Scientist: The target is the FAD-binding PCMH-type domain of UDP-N-acetylenolpyruvoylglucosamine reductase from Rhodopseudomonas palustris.

Its sequence is: VGGPAQALFTPADEDDLGYFLSRLPTEVPMLCIGVGSNLIVRDGGLPGVVIRLAPRGFGDTRADGEIVYAGAAALDKRVAETAAAAKLGGLEFYFGIPGTVGGALRMNAGANGRETKDALIDATAFDRSGNRRVLGNADMQFSYRHSGADPALIFTSARFRGTPA

The starting minibinder is: DSEKMYRRLLDFALDLFGISREEFEESPEIITEEVSVKTYTDSDGNLVVTFEKKKGGRFELTAPPQSPELRKLAN

Predicted complex (target, then binder):
């Protein structure tokens, strides 16, 4: 009945995440949930830390000019809604895609002939040491339903380009 | 092993949230202007320690049941 100890960290924002990662002992295993493919913990849990990126801190979306910003925990359809409200085309394919921006970044999520690679300007991520990284479209190494970006990175936000209507 | 990992994570969390081991061992609940630490048993019978900053993140650590050392923290 007893299982391994489990820890769940829910950072308030990017600064909180970066600080936590910079202090977490390197030998402690880590997994991020809510922003991509996540392991279902079985047999008494994961021996280490699970990081959950919650909407309160990582779920915002907003438009500024032709750019739509979205936190990694924001729903894909929220990106489409934000773009539409700002009269920006090119992002409506996200409306019907279930899941979050973080997942879309990992899977090059797409629908109706368009994919994340067609709209992404860049993504912000943190490495295991807590360093902030910005990955441009090419750095993501997108292919069909795949991203070649380092799986240890934790995506926190993305910027998408829309097209004026 | 799981008890060893739990104690390492507990030490890490205490340090991260500025709570001494002594303070933690003396009270199942610590509430300051900036931090709260609470210890409780969840519905599955697991000991859970929750660390929360008033204007920050939350760290929740679940201990394996039935450990003698961990049962001392629950009492």

All structures and binding effects here are computed, not measured, and may be mistaken.

Does swapping L to N at binder position 16, with F to V at position 59, reduce affinity for the target?

Colleague: Yes, predicted affinity decreases. In the binder's first helix, L16 rests against target Y19, F20 and R23, whereas N reaches only Y19. On its fourth strand, F59 meets target A7, F9 and F20, whereas V keeps only F9. Both swaps probably leave hydrophobic surface less well covered, though their effects can't be separated. The starting design remains the current lead.

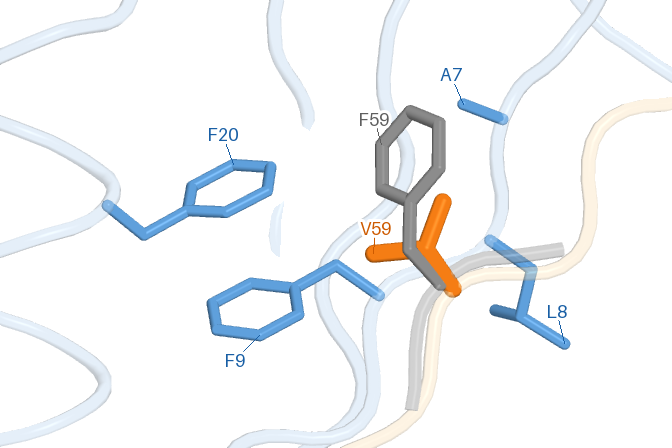
F to V at position 59, with the old side chain gray, the new one orange, and target A7, L8, F9 and F20 blue. These views use one predicted model apiece and draw its polar contacts as dashes; some don't hold up in repeat predictions, and the text doesn't count them.

Scientist: Would ordering F to Y at position 17 and A to G at position 63 give me a better binder?

Colleague: Yes, a better binder is predicted. Helix residue F17 has no stable target contact, while Y grazes target F9. Loop position 63 has none either way. Elsewhere, binder L9 gains contact with target G48, and target D16 trades a hydrogen bond with the backbone of binder G57 for a salt bridge with binder K53. The binder may settle differently, but neither swap can take the credit alone. Both carry forward into the current lead.

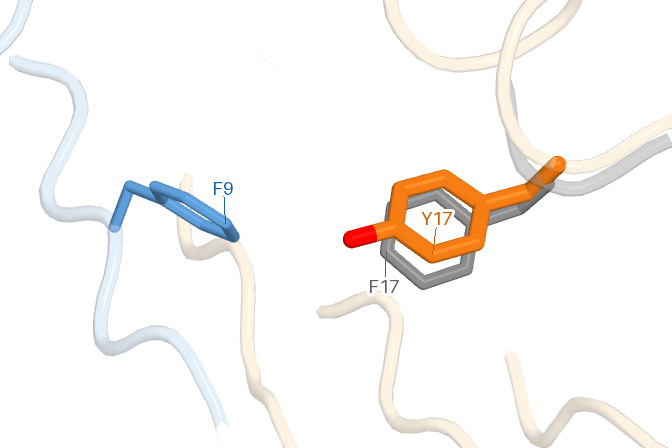
F to Y at position 17, beside target F9.

Scientist: Will the target be bound less tightly after F to M at position 12?

Colleague: Yes, less tightly, the predictions say. The ring of binder F12 lies against target F20, R23, L24 and P25, and M retains only F20 and L24. Binder L9 also shifts from target G48 to V49. M is hydrophobic, but its slim chain seems a poor substitute for a broad ring. F12 stays.

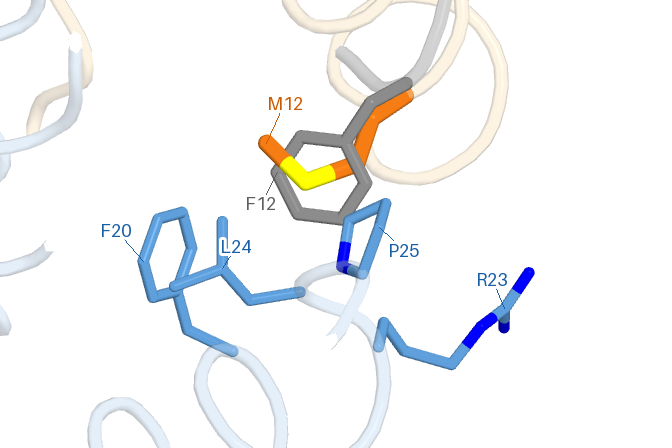
F to M at position 12, with target F20, R23, L24 and P25.

Scientist: How would you characterise the impact of D to Q at position 15 on the bound state?

Colleague: Its predicted stability is essentially unaltered. Binder D15 forms a salt bridge with target R23, while neutral Q makes no lasting contact. The bridge may be worth little because water competes for exposed charges. The current lead stands.

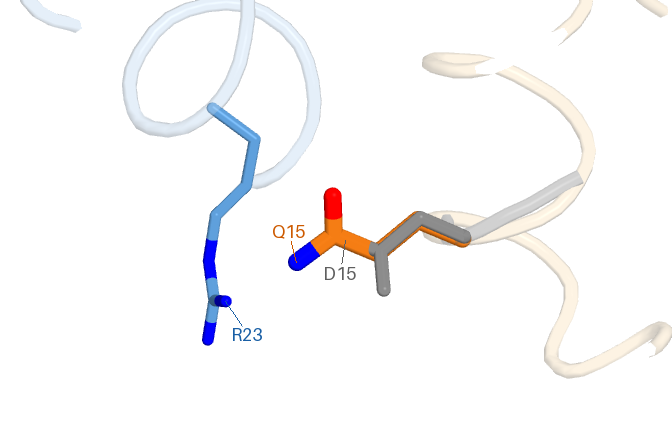
D to Q at position 15, near target R23.

Scientist: Will R to Y at position 58 let the binder engage the target more strongly?

Colleague: No, about as strongly in the prediction. Either residue pairs its backbone with that of target T10, a hydrogen bond needing no particular side chain. Binder L9 loses touch with target G48 at no evident cost. The swap isn't kept.

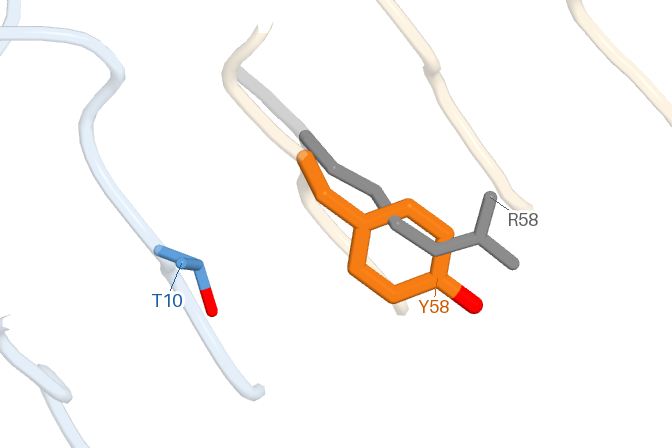
R to Y at position 58, opposite target T10.

Scientist: Does F to T at position 12 reduce the binder's affinity?

Colleague: Yes, computed affinity falls. T touches target F20 and L24 but misses R23 and P25, which the ring reaches. Binder L16 also exchanges target R23 for F9, and binder L61 loses target A7. M gives up the same contacts at position 12, suggesting that the ring's reach matters. This design is set aside.

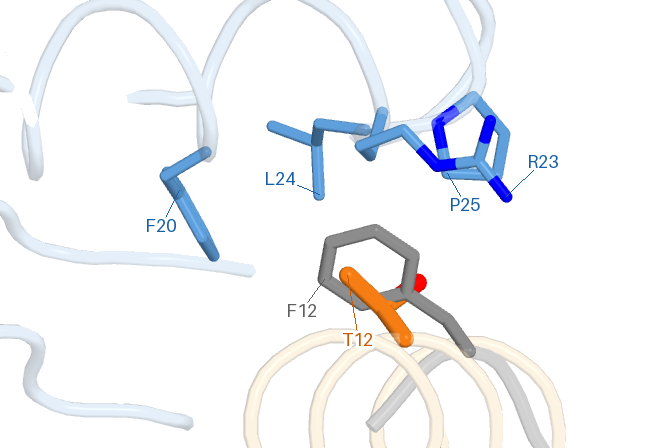
F to T at position 12, with target F20, R23, L24 and P25.

Scientist: Would E to K at position 60 give me a better binder than I have now?

Colleague: No, an equivalent one is expected. The main-chain hydrogen bond to target L8 survives the charge reversal, so this strand position appears to work through its backbone. The current lead keeps E60.

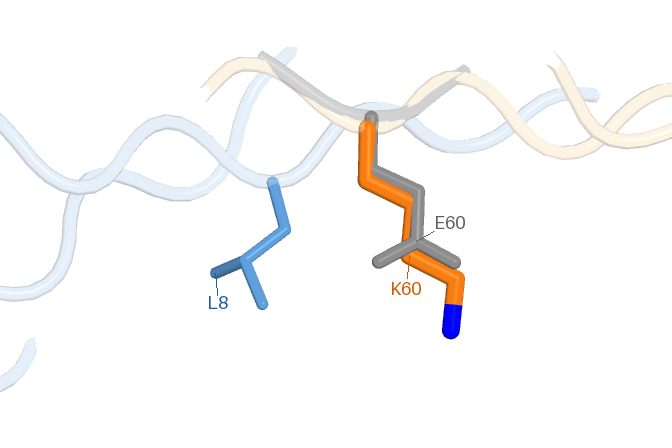
E to K at position 60, opposite target L8.

Scientist: Will the target be held less tightly after P to T at position 65?

Colleague: No, about equally tightly, as modelled. Neither residue makes a persistent target contact in this comparison, and the loop doesn't seem to need proline's rigidity here. P65 stays.

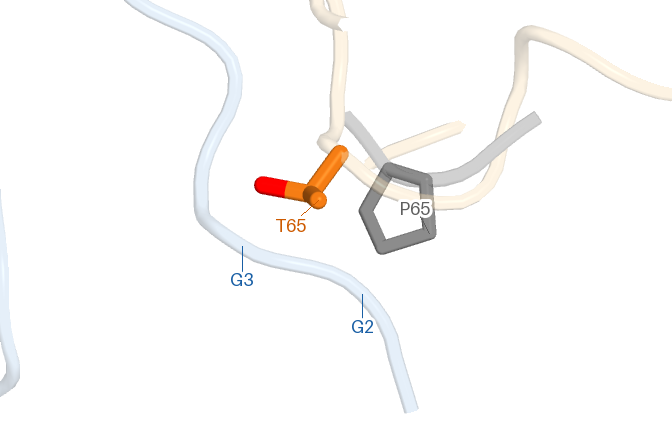
P to T at position 65, near target G2 and G3.

Scientist: What does P to K at position 65 do to the bound state?

Colleague: It leaves predicted stability about the same. Like P, the positively charged K finds no steady partner, and the loss of binder L9's contact with target G48 again appears harmless. The current lead is unchanged.

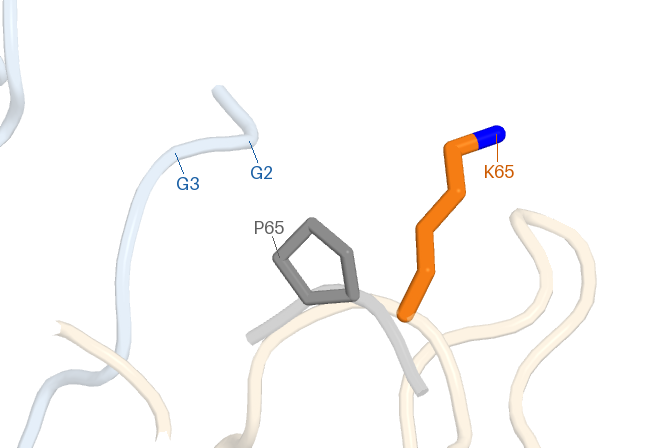
P to K at position 65, near target G2 and G3.

Scientist: Will F to S at position 59 make the binder engage more strongly?

Colleague: No, it is predicted to engage far less strongly. Binder F59 covers target A7, F9 and F20, but the design with S can't be placed reliably on the target, so its contacts are unknown. A small polar side chain presumably can't replace this hydrophobic anchor. Here the swap is isolated, which makes a strong case for keeping F59.

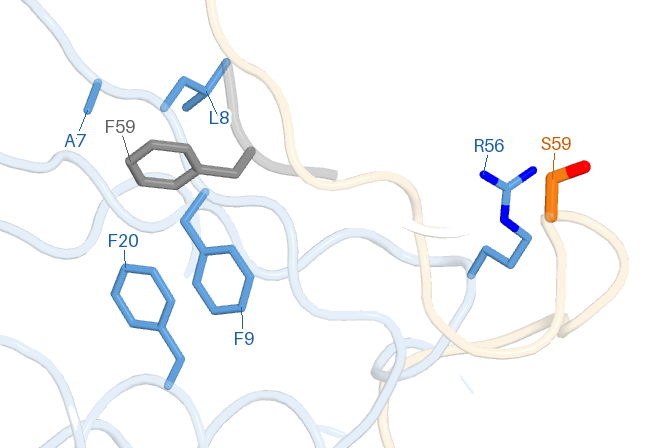
F to S at position 59, laid onto the earlier design's pose, with target A7, L8, F9, F20 and R56.

Scientist: Does L to Q at position 9 lower affinity?

Colleague: Yes, modelled affinity drops. From the first helix, binder L9 nestles against target V28 and G48, while Q instead hydrogen bonds to the backbone of G48. Binder M5 gains target P47, but binder R8 loses its contact and salt bridge with target E27. The new hydrogen bond probably doesn't repay the lost nonpolar contact and the cost of stripping water from an amide. L9 stays.

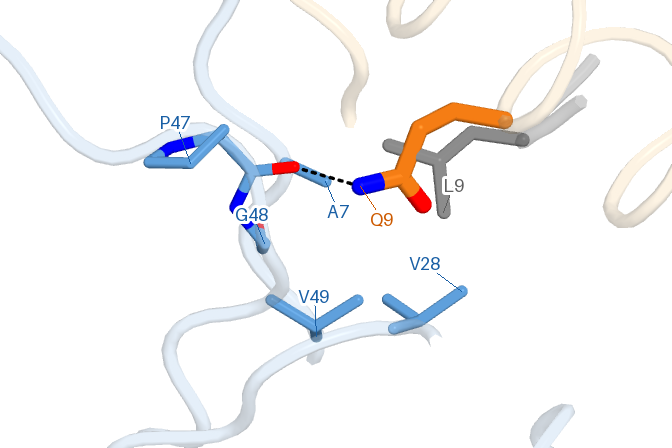
L to Q at position 9, with target A7, V28, P47, G48 and V49.

Scientist: Would ordering E to Q at position 60 with P to S at position 65 get me a better binder?

Colleague: No, the prediction is a comparable binder. Q preserves the backbone pairing with target L8, and S, like P, has no stable contact. That fits the earlier tolerance at both positions. Neither swap carries forward.

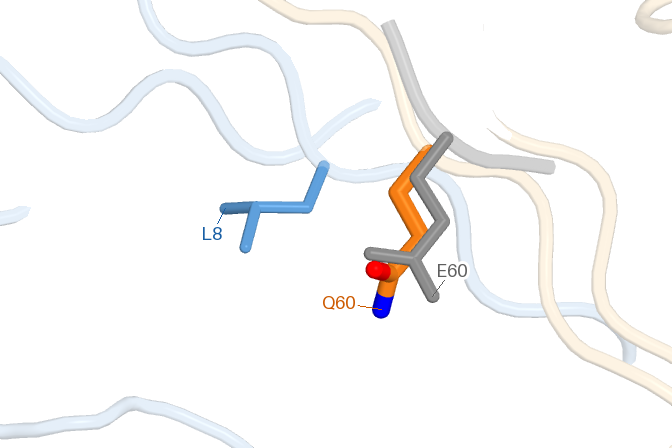
E to Q at position 60, opposite target L8.

Scientist: Will the target be bound less tightly after E to I at position 60?

Colleague: No, predicted binding is about equally tight. I suits a strand and makes the same backbone hydrogen bond to target L8. Acidic, basic, neutral polar and now hydrophobic side chains all seem acceptable here. The current lead stands.

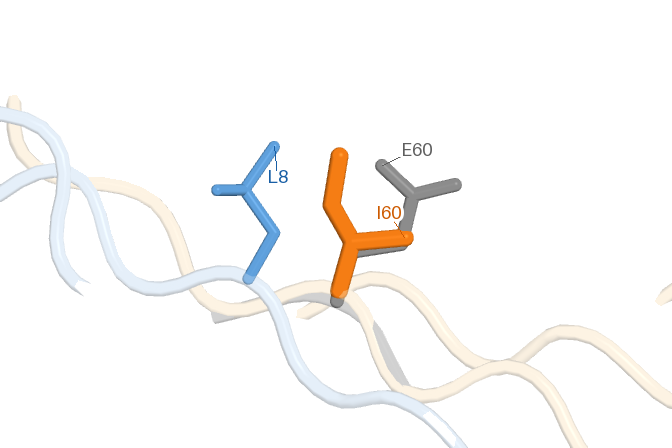
E to I at position 60, opposite target L8.

Scientist: How would you describe the effect of S to T at position 36 on the bound state?

Colleague: The modelled bound state is stabilised. This position is on the binder's second strand, and neither residue has a lasting target contact, so the contacts don't explain the gain. Beta-branched T generally favours strands and might steady the binder's own sheet. This design becomes the current lead.

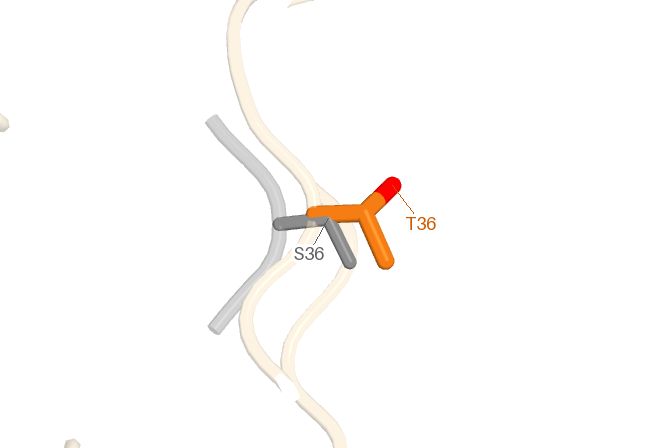
S to T at position 36, with no target residue close enough to draw.

Scientist: Will G to K at position 57, together with E to R at position 60, let the binder engage more strongly?

Colleague: No, much less strongly, according to the predictions. On the fourth strand, G57 only brushes target T10, P11, A12 and D16. K presses against target F9 and D16 and forms a salt bridge with D16, but binder K53 loses its own bridge to that residue, and binder L16 loses target R23. R60 keeps the backbone bond to target L8. Given the tolerance at position 60, I suspect crowding at 57, although no design isolates it. Both swaps are dropped.

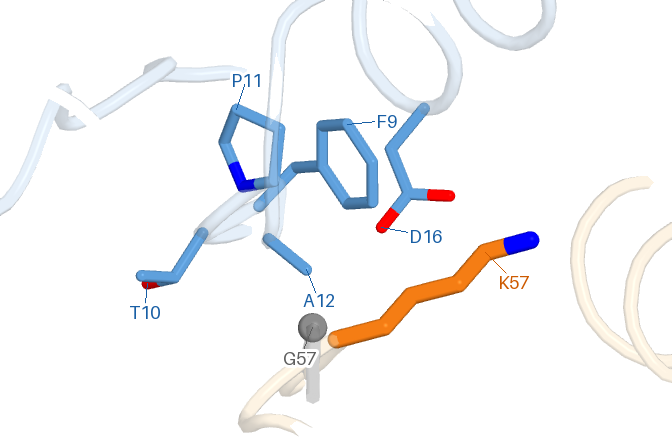
G to K at position 57, with target F9, T10, P11, A12 and D16.

Scientist: Does L to I at position 16 reduce affinity for the target?

Colleague: No, predicted affinity seems steady. Like L, I lies against target Y19, F20 and R23, and binder R8 picks up target P25. A similarly sized hydrophobic residue apparently preserves the coverage missing in the earlier design with N. The current lead retains L16.

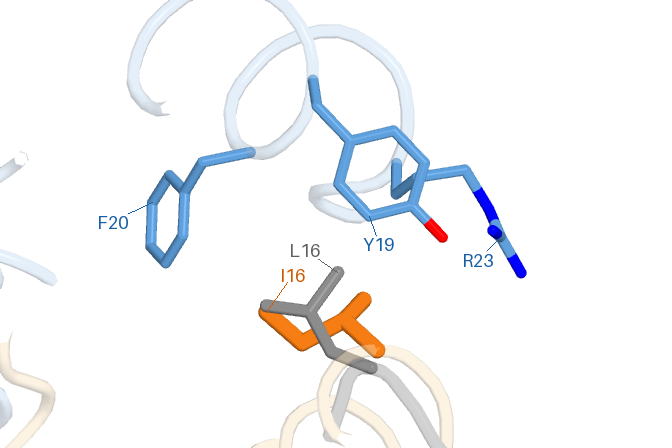
L to I at position 16, with target Y19, F20 and R23.

Scientist: Would R to G at position 58 plus L to V at position 61 give me a better binder?

Colleague: No, a far worse one is predicted. In the current lead, R58 pairs with the backbone of target T10, and L61 lightly touches target Q6 and A7. The new design has no trustworthy bound arrangement to compare. Flexible G might loosen the pairing strand, or the shorter V might support it less well, but the cause is unresolved. Neither is kept.

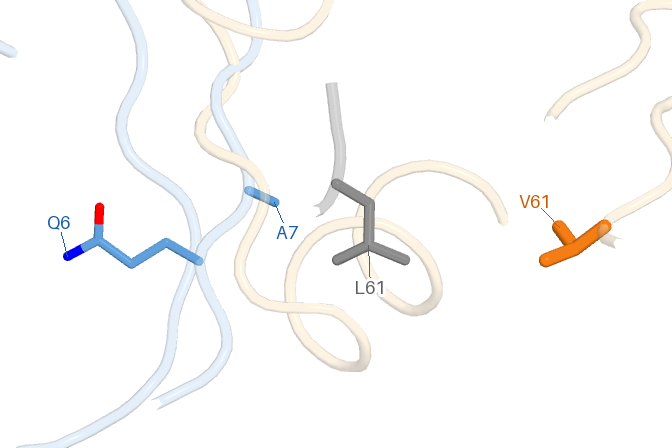
L to V at position 61, laid onto the earlier design's pose, with target Q6 and A7.

Scientist: Will the target be held less tightly after R to I at position 8?

Colleague: No, it is expected to be held about as tightly. Binder R8, in the first helix, leans on target E27 and forms a salt bridge with it. I merely skims target P25, E27 and V28, while binder M5 gains target Q6. This bridge also looks dispensable, but the swap isn't adopted.

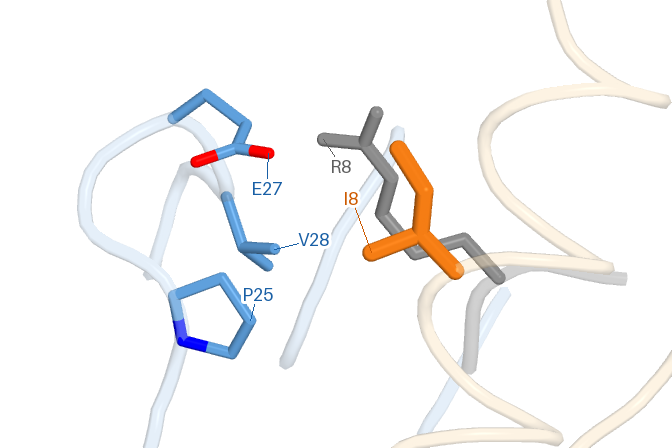
R to I at position 8, with target P25, E27 and V28.

Scientist: Which design comes out best overall?

Colleague: The one combining F to Y at position 17, S to T at position 36 and A to G at position 63. It is predicted to bind far better than the start, with a confidently modelled interface.

Its sequence is: DSEKMYRRLLDFALDLYGISREEFEESPEIITEEVTVKTYTDSDGNLVVTFEKKKGGRFELTGPPQSPELRKLAN

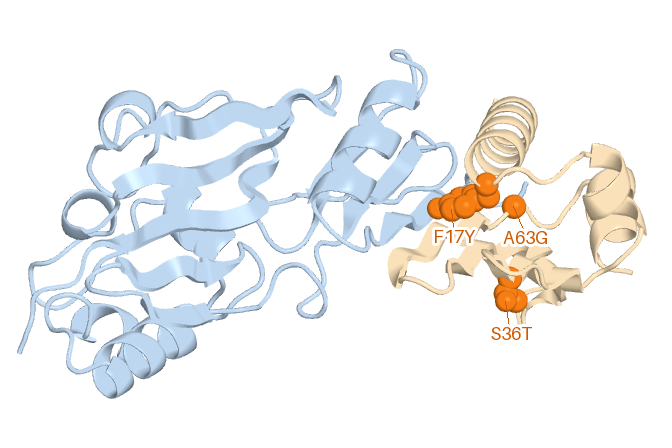
The whole final complex, with the target pale blue, the binder pale orange and side chains that differ from the start as orange spheres.

Scientist: So what does this target want from a binder?

Colleague: The predictions favour hydrophobic coverage beside a paired strand. Binder F12, L16 and F59 converge around target F20. Keep the aromatic rings at 12 and 59, an aliphatic residue such as L or I at 16, and nonpolar L at 9 against target V28.

Binder positions 58, 60 and 62 pair through their backbones with target T10, L8 and Q6. Position 58 accepts Y as well as R, and position 60 takes varied side chains, as does loop position 65. The salt bridges from binder R8 and D15 each appear optional, while the one from K53 is never tested alone.

The predictions also favour T at 36, and Y17 together with G63, despite their scant direct contact. They argue against smaller or more polar replacements for the hydrophobic anchors. More tentatively, since the evidence comes from paired swaps, avoid a long side chain at 57 and the combination of G at 58 with V at 61.